Interviewer: The target is an AAA family ATPase from Paenibacillus.

Target sequence: MKQILFVGQYDKTDLLFYLAKVLSQSKKVLIADYSGGRYEFAFPKIEMDSDLQEYDGFDVRENLKDYDSLQALLQESSYDIVLIDQERSETLKKWPAADHYYLVSSYDNPTMMQNVRLIHSFFEDKPVAELFTFRKILYEVHDTNNETFINDLMEKYPIHWEESLTYYPDERDLTLKIKNQFSNSVRMKGLSRPYKDVIKTIVSDILEISLKETITMMKQIERRN

Starting minibinder: SYDLTPAGLAQADRRARRLYKSFEKWLPAAAVAEVKDEYERLMGEGKPHEALKYLQEFLKRLQ

Predicted starting complex, target first:
């Protein structure tokens, strides 16, 4: 089982749905919601009184507030991949080691400052000799020319920064996100090339497969739409 | 895995060198000394993809 931590006070719901759609073609996938309510209206519900929902071949566990609740679910059900949408500093402080770490941000100053607080909480209880690898996912950015600004805000923390992923929202992607919120199916046909490139890279990292194999998987999903 | 194309090897080389610099910056001198010889051997043999994997696995064992 792999745990993938997506840290950031930014809407990641569509990204995690696309990742879960692709990964769930071969793996049992859970989205663990520590976003503080972003999933409540982000997809159609099958069961109104359940915190555990199925959405297009993967599960969503909504509105988690502690690690023990996730741990209990993971003991009762066998998942291959857990995608964790983390915006809660109080639970992040005690988070056990994950397999991959992503920081989701933009250059919006409130977002960056809230993400500094999340990163502070992540490192508060860590031993001095630990080093963590994070990859940034930068929304509303055409290139990485300014990414060192985020690094500087966090320079006191023992972070190794992998190469960043950048994405500038396209109207087609925004339209598809909204359509998917009202559909029992996560459609990916018509996503912009930059957003597909972000998705491909993350899937390739998680599954430890080539980008060529990931491209093939995504094209098969698109043909079904 | 990395492509063994010239572009893929160049990318692995940049990533391995960046990770080793982060080891030097953040990890104790004893930990850096523990990985130095094998890292330098793999980089010198033109195997940056193996050097990168070696450093990543070492870091994972520390956590």
């Amino acid at each position: 089982m792999k745990q993938i931590l997506f840290v950031g006070q930014y809407d990641k719901t569509d990204l995690l749905f696309y990742l879960a759609k692709v990964l769930s073609q071969s793996k049992k996938v859970l989205i663990a919601d520590y976003s503080g309510g972003r999933y409540e209206f982000a997809f159609p519900k099958i069961e109104m009184d359940s915190d555990l929902q199925e959405y297009d071949g993967f599960d969503v566990r909504e509105n988690l507030k502690d690690y023990d609740s996730l741990q209990a679910l993971l003991q009762e059900s066998s998942y291959d991949i857990v995608l964790i949408d983390q915006e809660r500093s109080e639970t992040l402080k005690k988070w056990p080691a994950a397999d991959h770490y992503y920081l989701v941000s933009s250059y919006d100053n409130p977002t960056m400052m809230q993400n500094v607080r999340l990163i502070h909480s992540f490192f508060e209880d860590k031993p001095v000799a630990e080093l963590f690898t994070f990859r940034k996912i930068l929304y509303e950015v055409h290139d990485t020319n300014n990414e060192t600004f985020i690094n500087d805000l966090m320079e006191k923390y023992p972070i190794h920064w992998e190469e960043s992923l950048t994405y500038y929202p396209d109207e087609r992607d925004l339209t598809l996100k909204i359509k998917n919120q009202f559909s029992n199916s996560v459609r990916m046909k018509g996503l912009s090339r930059p957003y597909k490139d972000v998705i491909k890279t993350i899937v390739s990292d998680i599954l430890e497969i080539s980008l060529k194999e990931t491209i093939t998987m995504m094209k098969q999903i698109e043909r079904r739409n | 895995s990395y492509d063994l194309t010239p572009a893929g090897l160049a990318q692995a080389d940049r990533r391995a060198r960046r990770l080793y610099k982060s080891f030097e910056k953040w990890l104790p001198a004893a930990a850096v000394a523990e990985v130095k010889d094998e890292y330098e051997r793999l980089m010198g043999e033109g195997k940056p993809h193996e050097a990168l994997k070696y450093l990543q696995e070492f870091l994972k064992r520390l956590q």

Designer: Every structure and binding effect discussed here is computed rather than measured.

Interviewer: The first trial is p.Tyr2Ala/p.Glu57Asp. What happens?

Designer: Neither binder residue, Tyr2 in a loop or Glu57 in helix 3, steadily touches the target. The pair gives a predicted gain and becomes the incumbent. The replacements make no steady contact either, so the interface doesn't explain it.

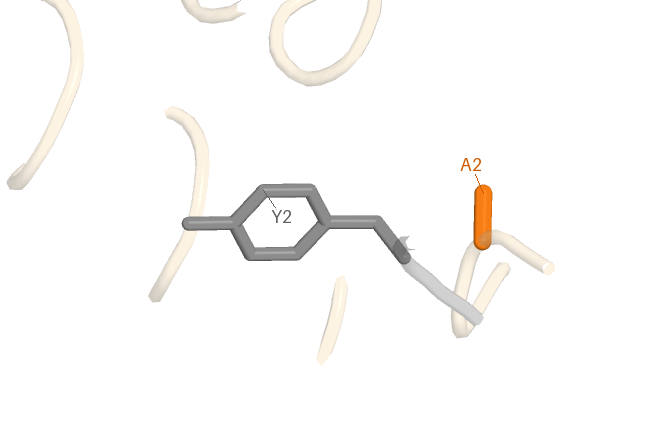
The p.Tyr2Ala swap, old side chain gray and new orange, with no target residue (blue in other close-ups) near enough to draw. Throughout, dashed lines are the polar contacts of just the one model drawn; some don't hold up in repeat predictions, and the text doesn't count them.

Interviewer: What about p.Phe23Arg/p.Gln63Met?

Designer: Phe23, in helix 1, rests on target Leu131, whose backbone hydrogen-bonds to the binder's terminal Gln63. Predicted affinity falls sharply, and no reliable binding arrangement emerges. Charge beside a leucine or the missing hydrogen bond could be responsible.

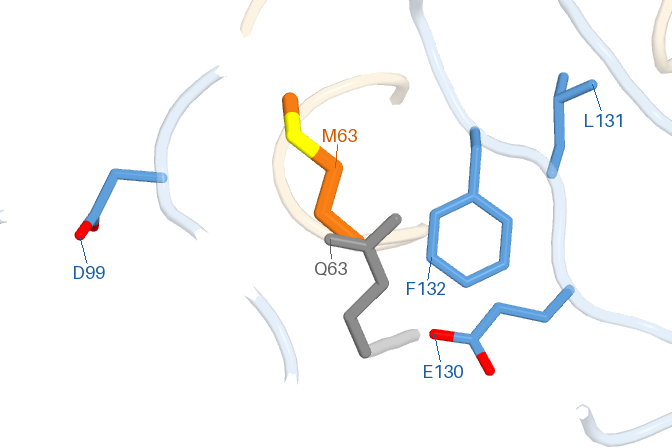
The p.Gln63Met swap on the earlier pose, with target Asp99, Glu130, Leu131 and Phe132.

Interviewer: And p.Leu27Arg/p.Gln63His?

Designer: The binder's loop residue Leu27 touches target Leu131, as does Gln63. This is predicted to bind far worse, with its placement uncertain. Arginine may suit that nonpolar contact poorly, but histidine could share the blame.

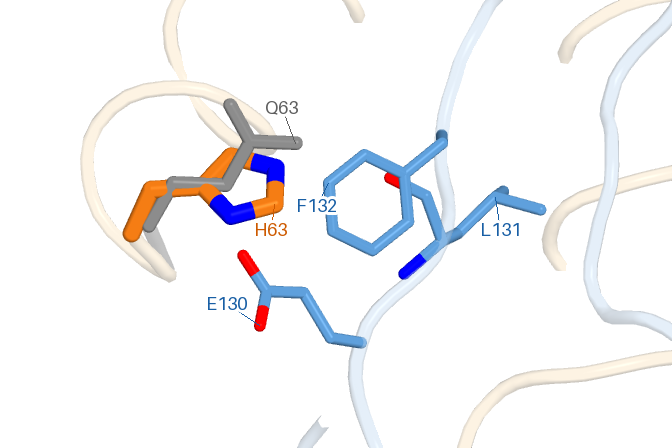
The p.Gln63His swap on the earlier pose, with target Glu130, Leu131 and Phe132.

Interviewer: What does p.Arg18His do?

Designer: Arg18, in helix 1, hydrogen-bonds to the backbone of target Trp161. The swap brings a large predicted loss. The variant has no dependable docked position, leaving the cause unclear.

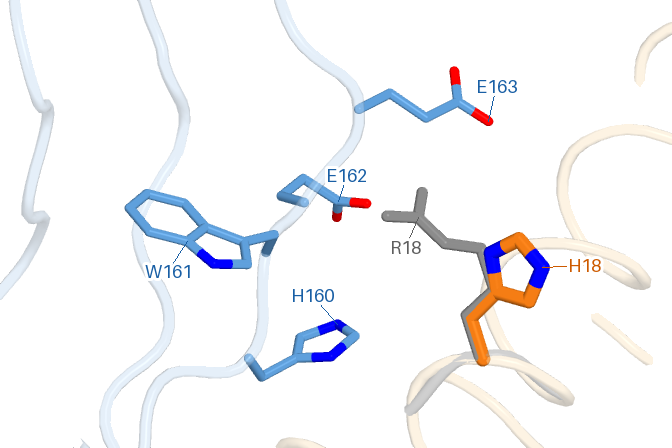
The p.Arg18His swap on the earlier pose, with target His160 through Glu163.

Interviewer: How does p.Pro28Phe fare?

Designer: Pro28 lies in a binder loop, against target Ala129. Replacing it is predicted to be strongly deleterious, and the complex is unresolved. Proline restricts the backbone, so it may hold this loop in shape.

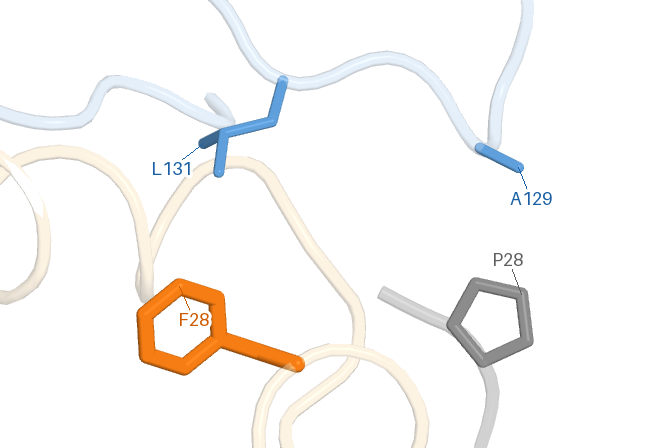
The p.Pro28Phe swap on the earlier pose, with target Ala129 and Leu131.

Interviewer: What about p.Ser1Arg/p.Leu27Phe?

Designer: The binder's Ser1 grazes target Ser210, while Leu27 sits against target Leu131. Predicted affinity falls. Arg1 brushes target Glu208, Phe27 meets target Ala129 and Leu131, and Arg18 reaches target Glu163. However, binder Pro28 leaves Ala129 and Gln11 loses its hydrogen bond to Glu163. The ring may crowd the loop, though neither swap is isolated.

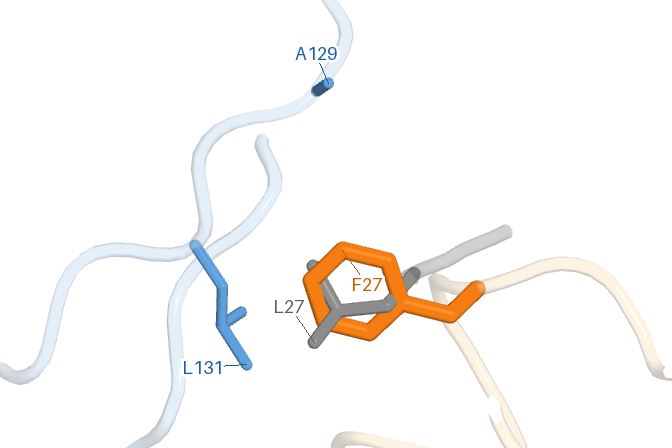
The p.Leu27Phe swap beside target Ala129 and Leu131.

Interviewer: And p.Pro28Val/p.Lys60Ala?

Designer: Pro28 touches target Ala129, whereas Lys60, in helix 3, has no steady partner. The predicted loss is large, with no trustworthy placement. That again suggests proline matters, although the lysine swap could contribute.

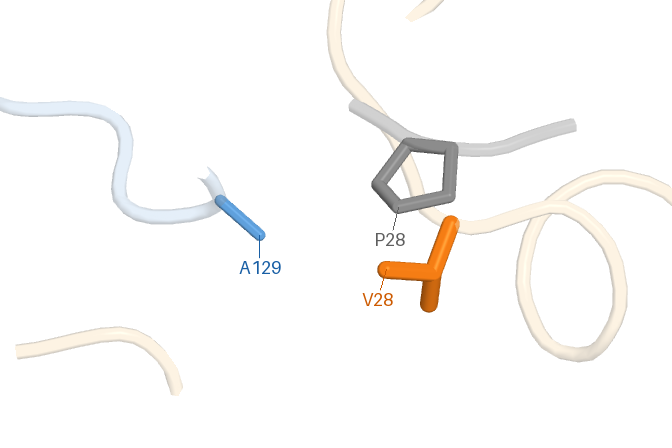
The p.Pro28Val swap on the earlier pose, with target Ala129.

Interviewer: What happens with p.Arg18Asn?

Designer: Arg18 has that hydrogen bond to the target's Trp161 backbone. The variant is predicted to bind better and becomes the incumbent. Asn18 only skims target His160, while binder Arg15 gains contact with target Glu163, which may help. The hydrogen bond seems dispensable, so its loss alone cannot explain the histidine result.

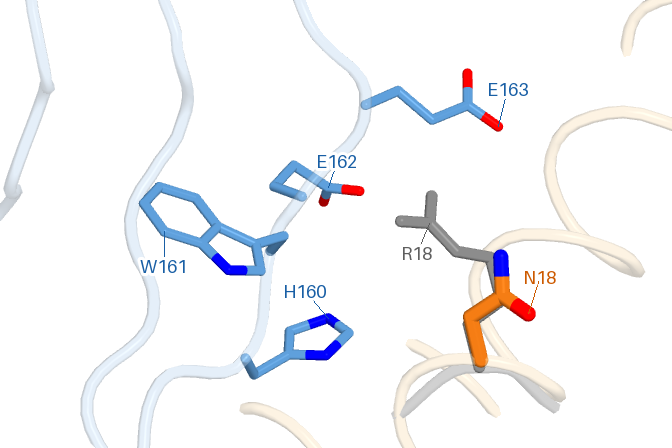
The p.Arg18Asn swap with target His160 through Glu163.

Interviewer: How about p.Ser1Val/p.Gln56Lys?

Designer: Ser1 lightly touches target Ser210, and Gln56, in helix 3, just reaches target Glu162. The result is a predicted loss. Val1 grazes target Glu208, Ile209 and Ser210, and Lys56 forms a salt bridge with Glu162, but binder Arg15 loses target Glu163. Lysine might compete with Arg15 for this acidic patch, though valine's share is unknown.

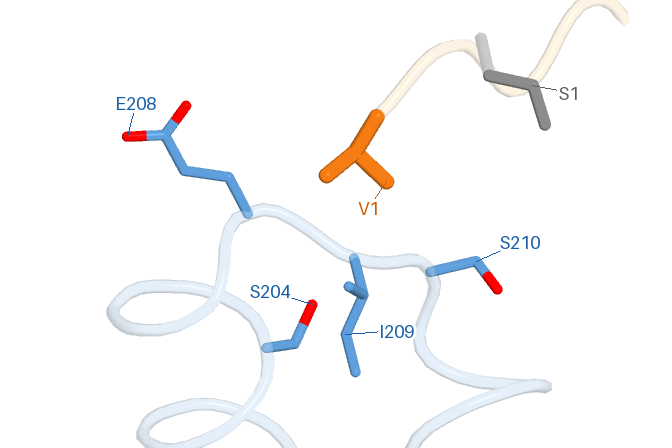
The p.Ser1Val swap, old binder overlaid on the new pose, with target Ser204, Glu208, Ile209 and Ser210.

Interviewer: And p.Ser22Thr?

Designer: Ser22, in helix 1, nestles against target His160 and hydrogen-bonds to it. The swap is predicted to be deleterious. Threonine keeps both contacts and adds target Leu131, while binder Asn18 engages His160 and the target's Trp161 backbone. Yet binder Leu27 and Pro28 lose their packing, so the extra methyl may displace the loop.

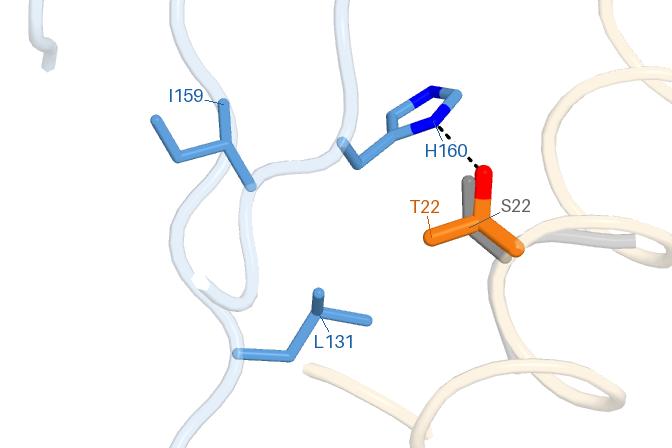
The p.Ser22Thr swap with target Leu131, Ile159 and His160.

Interviewer: What does p.Leu9Asp/p.Arg15Lys do?

Designer: Both are in helix 1. Leu9 has no steady target contact, while Arg15 lies against target Glu162 and Glu163, forming a salt bridge with the former. Predicted affinity falls. Asp9 finds no partner, and Lys15 keeps only arginine's proximity to the like-charged target Arg135. Arginine's broader charged group probably fits the glutamates better, though Asp9 may also matter.

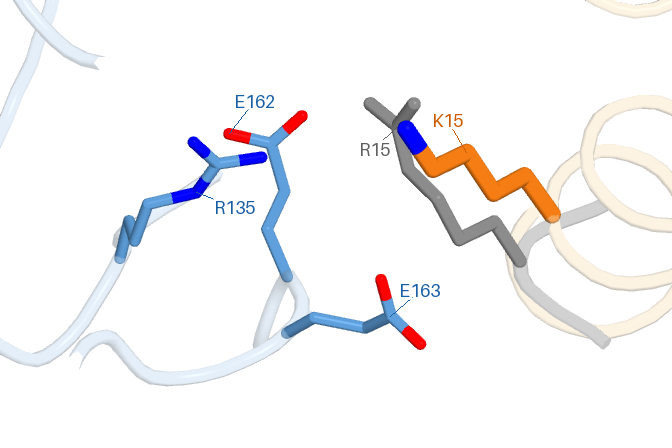
The p.Arg15Lys swap with target Arg135, Glu162 and Glu163.

Interviewer: What about p.Phe23Ile/p.Lys47Arg?

Designer: Phe23 leans on target Leu131, and the loop residue Lys47 has no steady target contact. A predicted gain makes this the incumbent. Ile23 only grazes Leu131 and Arg47 remains unengaged, but binder Trp26 adds target Glu155, and Leu27 adds target Ala129 and Glu130. The smaller isoleucine may let its neighbours settle closer, but neither swap can be credited alone.

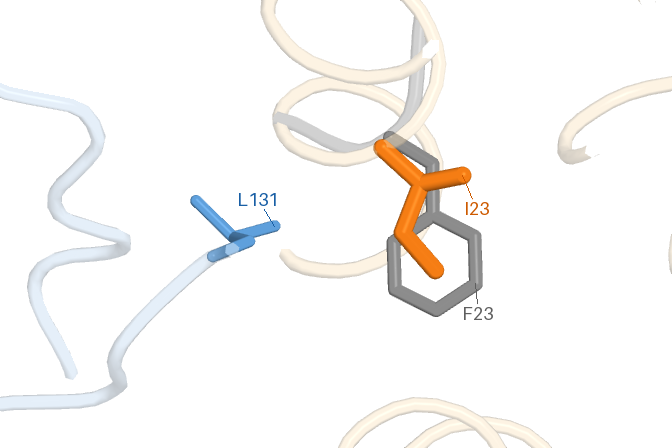
The p.Phe23Ile swap beside target Leu131.

Interviewer: How does p.Leu19Val fare?

Designer: Leu19, in helix 1, presses against target His160. The variant is predicted to bind worse. Valine keeps that contact, but binder Gln11 loses its hydrogen bond to target Glu163, and Arg15 its packing against target Glu162. The shorter, beta-branched side chain may shift the helix.

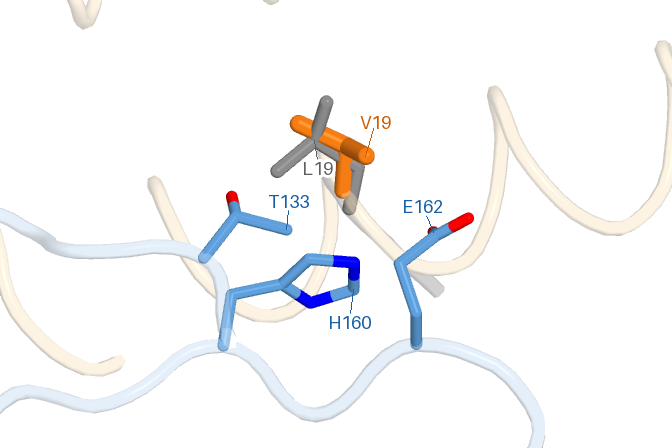
The p.Leu19Val swap with target Thr133, His160 and Glu162.

Interviewer: And p.Leu27Gln/p.Pro28Ile?

Designer: Leu27 now spans target Ala129, Glu130 and Leu131, with binder Pro28 also on Ala129. Predicted affinity falls steeply, and no convincing complex forms. Added polarity, lost loop rigidity or both could explain it.

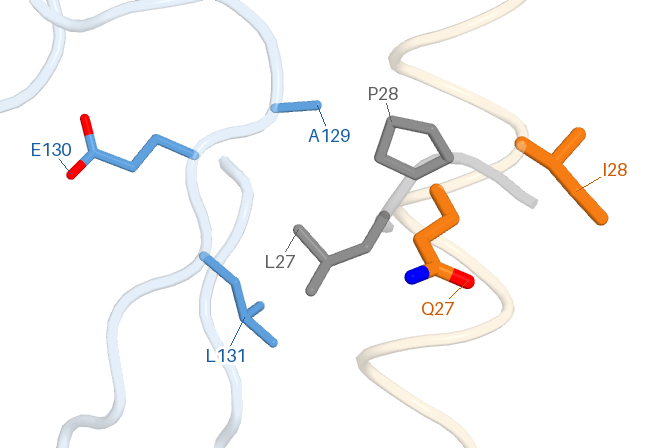
The p.Leu27Gln/p.Pro28Ile swaps with target Ala129, Glu130 and Leu131.

Interviewer: What does p.Ser22Thr do on this incumbent?

Designer: Ser22 still touches and hydrogen-bonds to target His160. Here the predicted loss is large. Binder Thr22 and Asn18 gain the same contacts as before, but Leu27 leaves target Glu130 and Leu131, and binder Lys53 loses its salt bridge with target Glu208. Again, the methyl seems to pry the loop away.

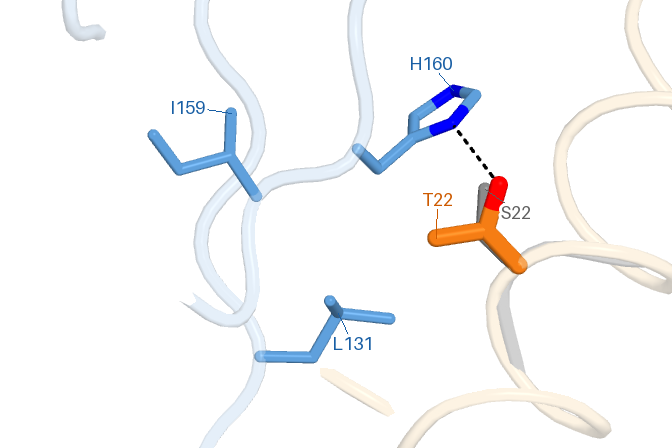
The p.Ser22Thr swap beside target Leu131, Ile159 and His160.

Interviewer: What about p.Asn18Gln/p.Trp26Val?

Designer: Asn18 brushes target His160, while Trp26, also in helix 1, covers target Leu131 and Glu155 through Pro158. The pair is predicted to be strongly deleterious, leaving the binder's position uncertain. Valine probably cannot replace the broad ring, though glutamine's effect isn't separated.

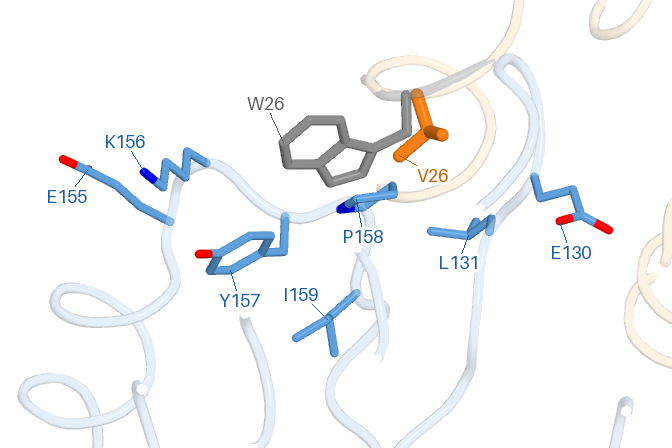
The p.Trp26Val swap on the earlier pose, with target Glu130, Leu131 and Glu155 through Ile159.

Interviewer: Which design is best overall?

Designer: The one carrying p.Tyr2Ala/p.Arg18Asn/p.Phe23Ile/p.Lys47Arg/p.Glu57Asp. It is predicted to bind far better than the start, with a confidently modelled interface.

Its sequence: SADLTPAGLAQADRRARNLYKSIEKWLPAAAVAEVKDEYERLMGEGRPHEALKYLQDFLKRLQ

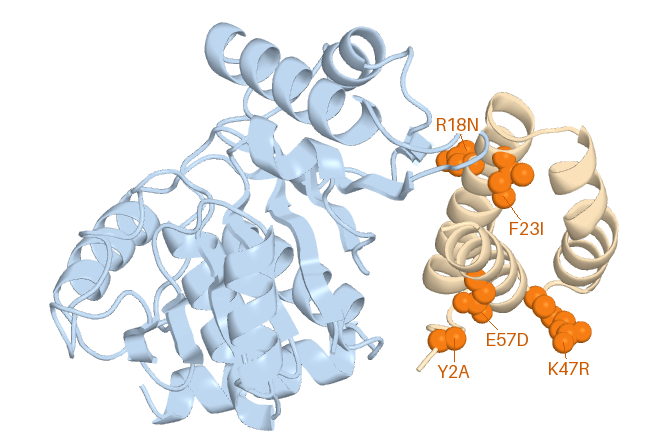
The final complex, target pale blue and binder pale orange, with side chains that differ from the start as orange spheres.

Interviewer: What does this target want from a binder?

Designer: The predictions favor nonpolar packing around target Ala129 and Leu131, supplied by binder Trp26, Leu27, Pro28 and Leu59, with Gln63 hydrogen-bonding to the backbone there. Against target His160, they favor leucine at 19 and a small serine at 22. The target's acidic residues take polar partners: binder Arg15 for Glu162, Gln11 and Arg14 for Glu163, and Lys53 for Glu208. Positions 11, 14, 53 and 59 go unvaried, so their roles rest on modelled contacts alone.

Asparagine is preferred at binder position 18, and isoleucine is accommodated at 23. The predictions argue against histidine at 18, valine at 19, threonine at 22 and replacing Pro28. Less directly, paired swaps warn against shrinking Trp26, lysine at 15, and polar side chains at 23 or 27.